Designing a minibinder for a bacterial pyrophosphokinase

The target is bacterial 2-amino-4-hydroxy-6-hydroxymethyldihydropteridine pyrophosphokinase.

Target sequence: MIYIGIGANLGDREKTLQDATGILNEKPEIAIIAASAVYETAPIGVVDQPYFLNAVLQVHTSLSARSLLNCLLAIERKFGRLRETRWGPRTLDLDILLYGDAIINQPGLQVPHPHLHERAFVLVPLCDLKPDLKHPVLGQSIQFLTESLNKGTSAHALGRDLPVRKIEGLNLIMKK

Starting minibinder: QFQFSDSDEPDIAVAHEVRMMIMKGADPKDIAKEIKKMTPRQLEILIELLKRAIIMRENYGFNQ

Backbone model:
Amino acid sequence: MIYIGIGANLGDREKTLQDATGILNEKPEIAIIAASAVYETAPIGVVDQPYFLNAVLQVHTSLSARSLLNCLLAIERKFGRLRETRWGPRTLDLDILLYGDAIINQPGLQVPHPHLHERAFVLVPLCDLKPDLKHPVLGQSIQFLTESLNKGTSAHALGRDLPVRKIEGLNLIMKK
Amino acid sequence: QFQFSDSDEPDIAVAHEVRMMIMKGADPKDIAKEIKKMTPRQLEILIELLKRAIIMRENYGFNQ
């Protein structure tokens, strides 16, 4: 099973997530299997930018990891990505978090996502879907990684202080 | 509410192949042959995948 992180912090963030989810599912090669709850998170670092909405999608695809990445980049471009601000606001972020048990280290393509285990805004929604899933490199469950980050016992404490708030009444794959 | 399990992965793969044939406009006779081979569980999964497409289009498709 394949897991994609989805995030937006510009404009109508809810509509952006809904539209991107729909565009993904319109690809014949991609089927949306499940979606996490949507969470609101503060931006990383000391920057003046809007809060993110974040979720995780579980998908099935016949695409390779490289072809999937290229598909996600094309969708991001449809939402108007600015390249002038390295850490500034982004209309849409799509990331490959996990591609089954694959471990891939290629230019522009790293799977598992290199910061997956450090980010509450990824771990919390991923834990909604698959708490018992083992990280292919670390050998620890998503639930263990999430709990370790929340308690501040993780050596990877980058995201431990960032609040993650569930958004009620928003579902990316079902009507309210 | 329909839910997938880990044991569904092989059946999801079969249902997804037929879903792809439908979405790509394959010959209806070829689609019918593949549907005839499917197990009840594979058909349930295919139906659910098609239902989700309807829901997602309704969530964002009003601006076409």

Every structure here is a model, and whether a substitution helps, hurts or leaves binding alone is computed rather than measured.

1. The first round makes L49T/E58L in the binder's third helix, and the modelled interaction gets much weaker. L49 packs against A31 on a target strand, whereas the smaller, polar threonine only grazes N25, I32 and I33. E58 forms a salt bridge with the target's K175, which an uncharged leucine cannot replace. The binder's M56 also loses touch with the target's I32. Either substitution could be responsible, and the starting design remains the baseline.

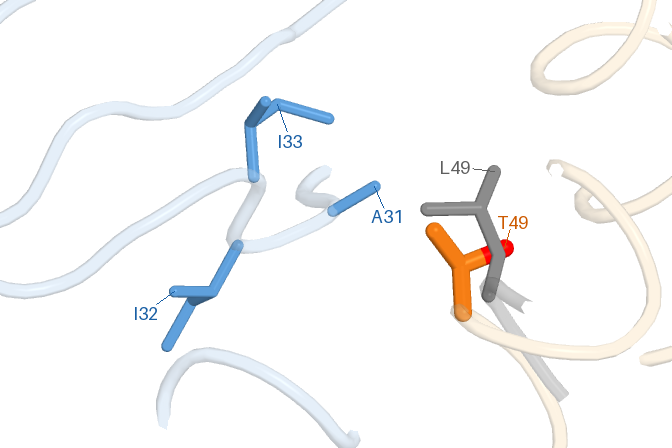
L49T beside the target's A31, I32 and I33, with the old side chain in gray, the new one in orange and target residues in blue. Here and below, any dashes link polar atoms that lie close in one sampled model; a bond that most other predictions lack is treated as absent in the text.

2. K33A, in the binder's second helix, leaves predicted binding about where it was. Neither the lysine nor the alanine makes a lasting contact with the target, so removing the long, charged side chain presumably costs the interface nothing. The baseline keeps K33.

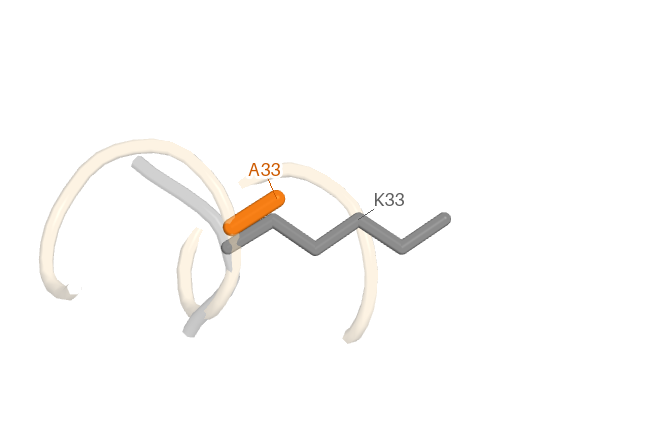
K33A, with no target residue near enough to be drawn.

3. With M20A in the binder's first helix, the modelled interaction is essentially unchanged. Methionine lies against the target's loop residues P28 and E29, while alanine reaches only P28. One helical turn away, the binder's H16 moves its hydrogen bond from the backbone of E29 to that of P28, packs against A31 and gains a hydrogen bond to the target's H60. These adjustments may offset the lost packing. The baseline stays as it is.

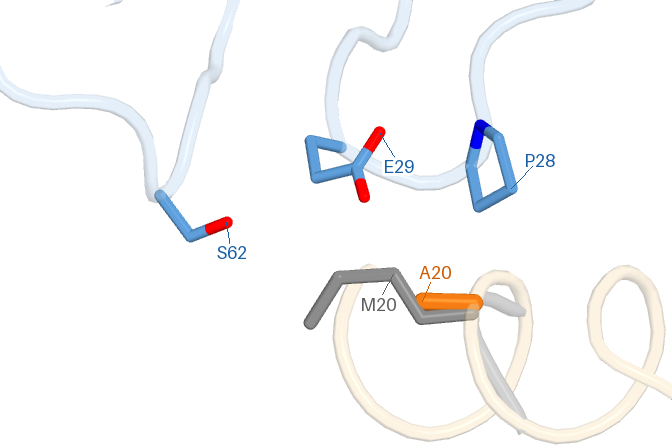
M20A with the target's P28, E29 and S62.

4. M56H is predicted to weaken binding. From the binder's third helix, M56 touches T21, G22 and N25 on a target helix and extends to I32 and I173. Histidine keeps the helix contacts but misses both isoleucines, which suggests that a flexible, nonpolar chain suits this spot better than a polar ring. The binder's R52 gains a backbone hydrogen bond to N25, but its I55 leaves the target's M174 and its R57 loses a salt bridge to E26. M56 is retained.

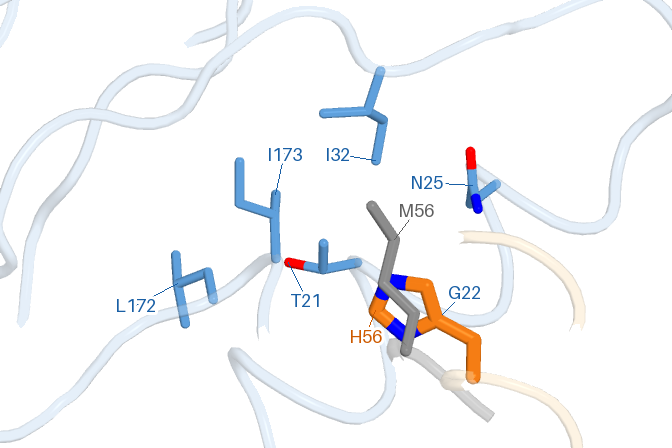
M56H among the target's T21, G22, N25, I32, L172 and I173.

5. This round tries D6Q/R52F, and the modelled interaction weakens. D6, in the binder's first helix, forms a salt bridge with the target's K130, which neutral glutamine hardly reaches. In the third helix, R52 hydrogen-bonds to the backbone of the target's I33, while phenylalanine packs on I33 and I173 instead. The binder's N59 adds a hydrogen bond to the backbone of M174. The lost charge pair is a plausible cause, but so is a poor fit for the ring. Neither substitution is kept.

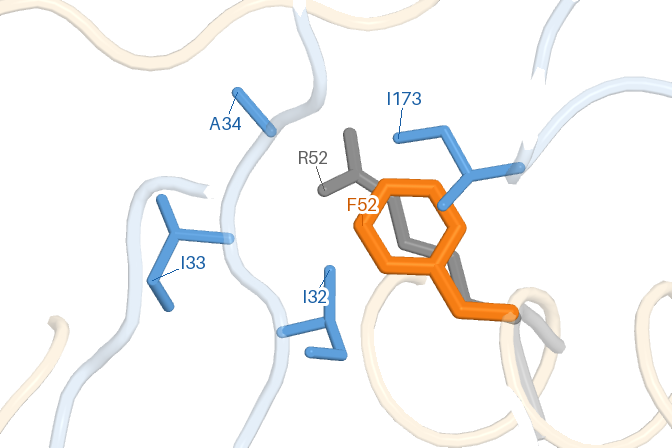
R52F next to the target's I32, I33, A34 and I173.

6. The pair I55V/R57I, both in the binder's third helix, is predicted to weaken binding. I55 rests on M174 and K175 near the end of the target chain, and the shorter valine only brushes K175. R57 both packs against the target's E26 and pairs with its charge, whereas isoleucine scarcely meets it. Elsewhere, the binder's Y60 picks up Q18 and its M56 loses I32. Both substitutions give up contacts, so neither can be singled out, and the baseline is unchanged.

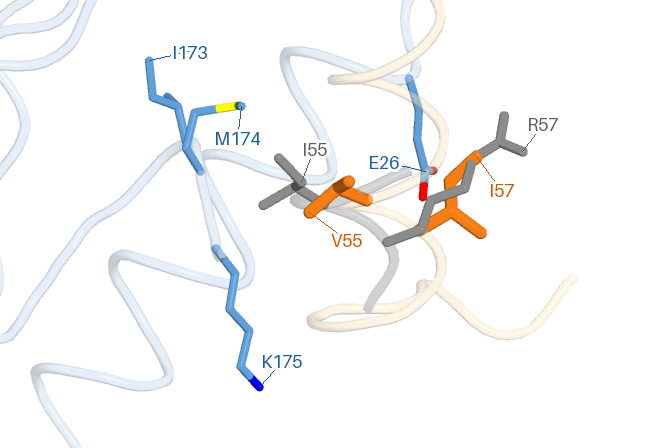
I55V/R57I with the target's E26, I173, M174 and K175.

7. With K24R/R52I, the modelled interaction gets stronger. In the binder's first helix, R24 does what the lysine did, packing on the target's P28 and forming a salt bridge with E29. I52 gives up arginine's hydrogen bond to the I33 backbone and packs against the target's I33 and I173. The binder's R19 also gains a hydrogen bond to N25, while its R57 loses its packing against E26.

Placing a nonpolar side chain among isoleucines is an appealing explanation. However, phenylalanine touches the same residues in round 5, where the design fares worse, and neither replacement of R52 is tested alone. The credit belongs to the pair, and K24R/R52I becomes the baseline.

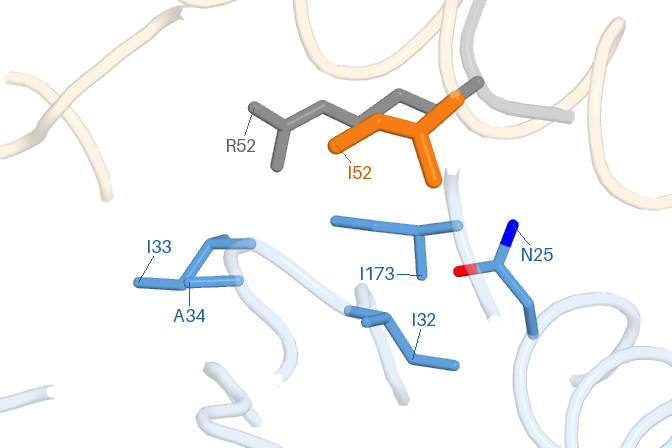
R52I with the target's N25, I32, I33, A34 and I173.

8. A13L, in the binder's first helix, has no clear effect on predicted binding. Alanine is only in glancing contact with the target's H60, and leucine is no closer to a real interaction. The extra bulk apparently finds no surface to cover, so the baseline keeps A13.

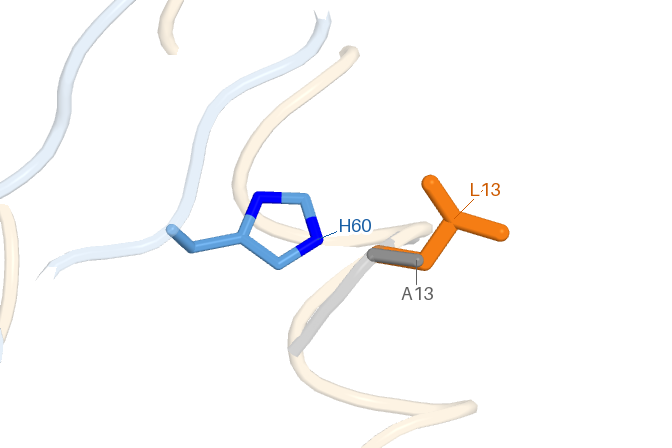
A13L near the target's H60.

9. R19H weakens the modelled interaction. R19 reaches from the binder's first helix to the stretch where a target helix turns through a loop into a strand. It hydrogen-bonds to N25 and to the backbones of N25, P28 and I30, and it packs on A31. Histidine holds no stable contact, and the salt bridge from the binder's R57 to E26 disappears too. Arginine's length and its fan of hydrogen-bond donors probably let it reach backbone carbonyls that histidine cannot. R19 stays.

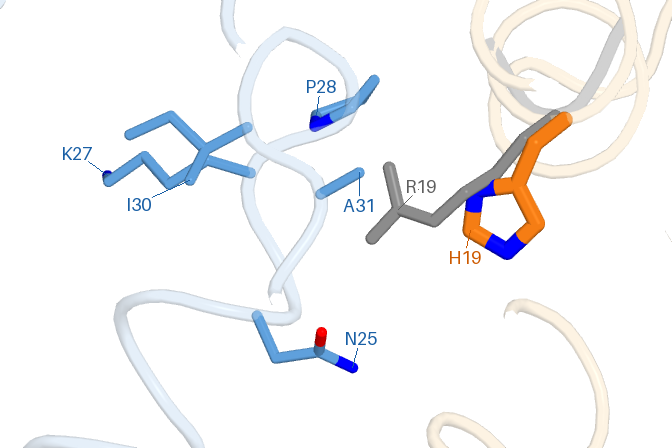
R19H facing the target's N25, K27, P28, I30 and A31.

10. M20A, now made on the K24R/R52I baseline, is predicted to strengthen binding. As before, alanine keeps the contact with the target's P28 and drops the one with E29. The binder's R19 shifts a hydrogen bond from the backbone of N25 to that of K27, and its I52 no longer packs on I33. These contacts do not readily explain the gain. Since the same substitution is neutral in round 3, its value may depend on the residues around it. The baseline becomes M20A/K24R/R52I.

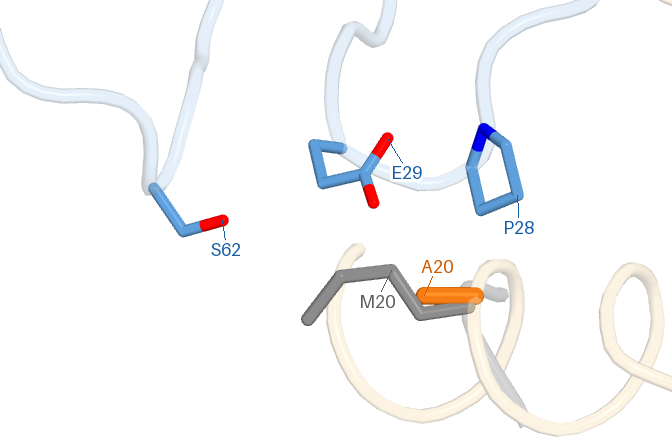
M20A alongside the target's P28, E29 and S62.

11. R57G makes the modelled interaction weaker. Glycine has no side chain to maintain the salt bridge with E26 on the target helix, and it may also loosen the binder's third helix. Farther away, the binder's E9 stops packing on the target's M1, and its R19 swaps the K27 backbone for that of N25. Together with round 6, this suggests that a positive charge opposite E26 is useful. The baseline keeps R57.

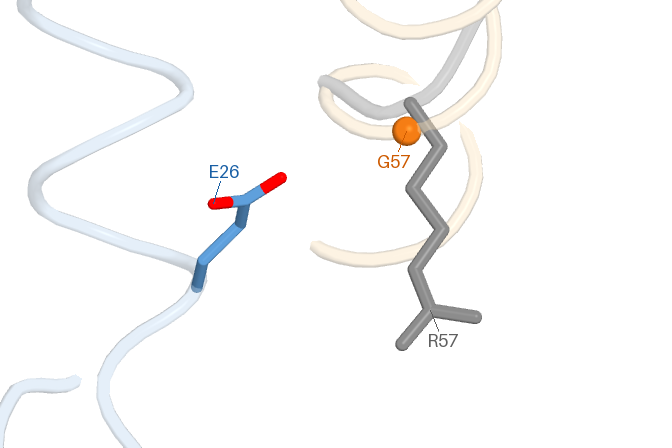
R57G opposite the target's E26.

12. E17R reverses a charge in the binder's first helix, and predicted binding stays about level. Neither side chain settles against the target, which probably explains why the sign of the charge matters so little. The binder's I12 loses its contact with the target's I33 at no evident cost. The substitution is not carried forward.

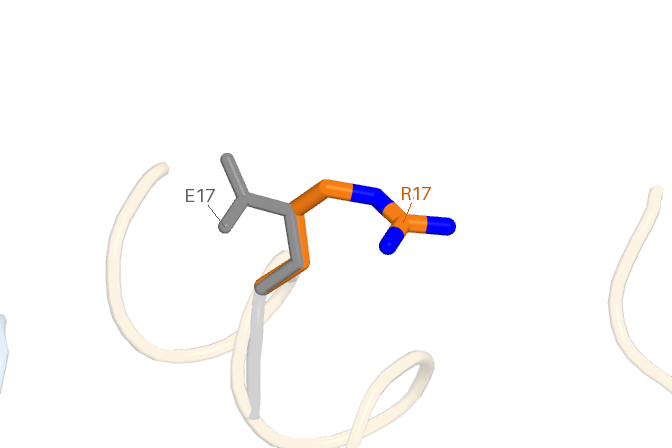
E17R, with no target residue within drawing range.

13. After P40K, in the binder's third helix, the modelled interaction is much the same. Swapping a rigid proline for a flexible, charged lysine is a big chemical change, but neither has a persistent partner on the target. P40 remains in the baseline.

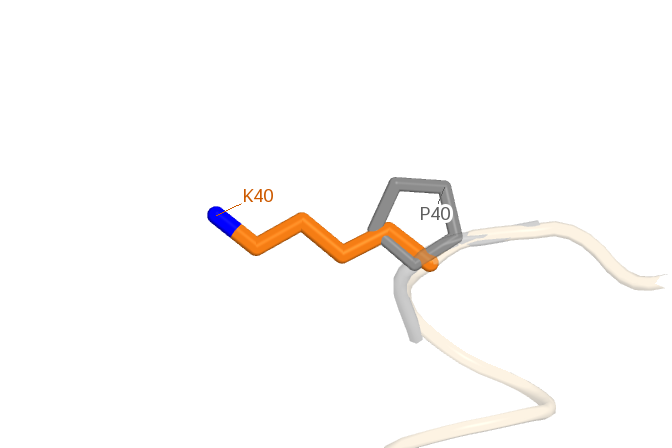
P40K, with no target residue close enough to appear.

14. Y60F is predicted to preserve binding. In the baseline, this tyrosine in the binder's third helix lies against D19, G22 and I23 on the target helix. Phenylalanine, which lacks the hydroxyl, keeps only D19. The hydroxyl and the broader packing therefore seem dispensable here, but removing them brings no gain, and Y60 stays.

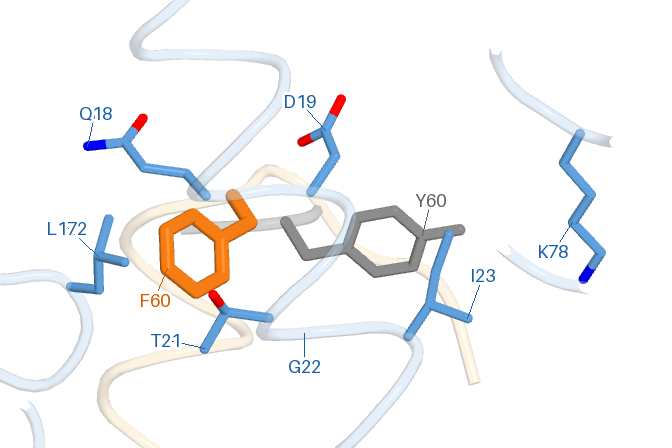
Y60F with the target's Q18, D19, T21, G22, I23, K78 and L172.

15. H16F, in the binder's first helix, leaves the modelled interaction roughly as strong as before. Histidine hydrogen-bonds to the target's H60 and P28 backbone while packing on E29, I30, A31 and H60. Phenylalanine cannot make those bonds, but it keeps the packing and extends it to T61 and S62. Meanwhile, the binder's L49 loses A31, its Y60 loses D19, and its R19 trades the K27 backbone for that of N25. Wider packing may make up for the missing hydrogen bonds. The baseline keeps H16.

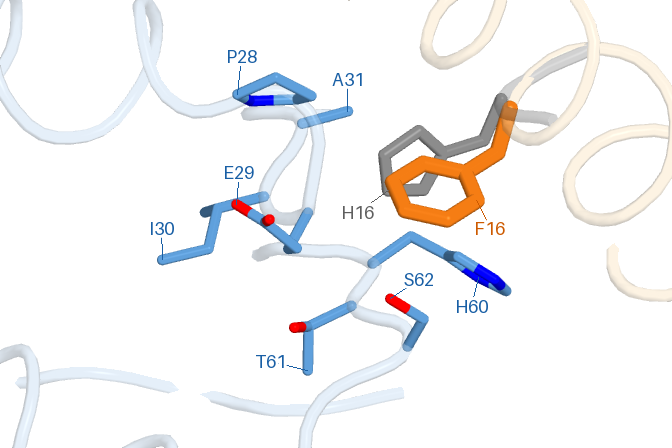
H16F against the target's P28, E29, I30, A31, H60, T61 and S62.

16. F4H is predicted to weaken binding sharply. F4 sits in the loop at the start of the binder and packs on I33 in a target strand. With histidine there, the binder cannot be placed on the target with confidence, so there are no reliable new contacts to compare. One reading is that the nonpolar ring anchors this end of the binder in a way that a smaller, polar ring cannot. F4 is retained.

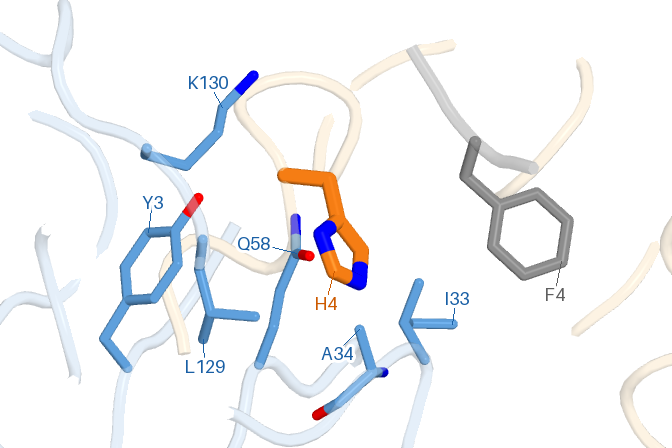
F4H, laid onto the earlier design's pose, with the target's Y3, I33, A34, Q58, L129 and K130.

17. A32G, in the binder's second helix, makes little difference to predicted binding. Neither residue engages the target in a lasting way. The binder's Y60 exchanges the target's I23 for Q18, and its I12 loses I33, with no apparent net effect. The baseline keeps A32.

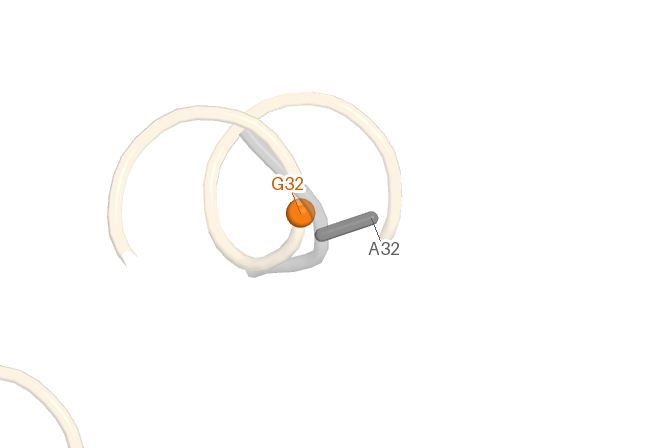
A32G, with no target residue near enough to be shown.

The best design overall is M20A/K24R/R52I, assembled in rounds 7 and 10. It is predicted to bind more strongly than the starting design, and its interface is modelled with confidence.

Final minibinder: QFQFSDSDEPDIAVAHEVRAMIMRGADPKDIAKEIKKMTPRQLEILIELLKIAIIMRENYGFNQ

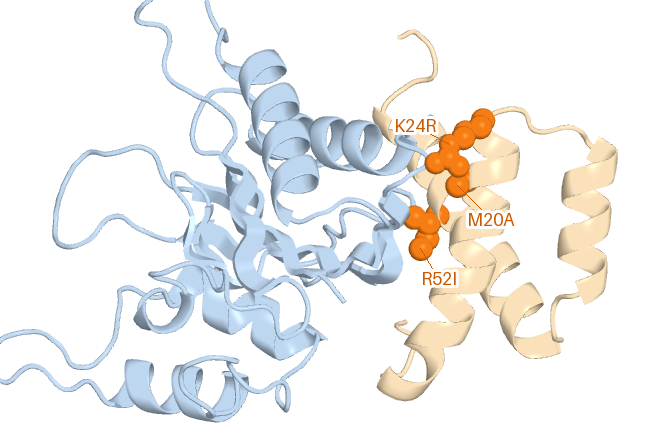
The whole final complex, with the target in pale blue, the binder in pale orange and the side chains that differ from the start as orange spheres.

So what does this target want? The predictions favor a binder that uses its first helix, third helix and opening loop to cover the target's A31 to I33 strand, the preceding helix and loop, and the stretch from I173 to K175. Single substitutions make the clearest case for four binder positions: a nonpolar ring at 4 against I33, a long hydrogen-bond donor at 19 for the N25 to I30 turn, a flexible nonpolar chain at 56 reaching I173, and a positive charge at 57 opposite E26.

Paired substitutions give softer support to the binder's L49 against A31, I55 against M174, and acidic D6 and E58 opposite K130 and K175. The favored combination also has R24 pairing with E29 and I52 packing on I32 and I173, with a small alanine at 20 beside P28. Binder position 16 accepts histidine or phenylalanine, and position 60 accepts tyrosine or phenylalanine. The substitutions tried at 13, 17, 32, 33 and 40, which have little or no target contact, hardly move the predictions.

The changes to avoid, going by the predictions, are histidine at binder positions 4, 19 or 56, glycine at 57, and combinations that break a salt bridge while shrinking a nonpolar contact.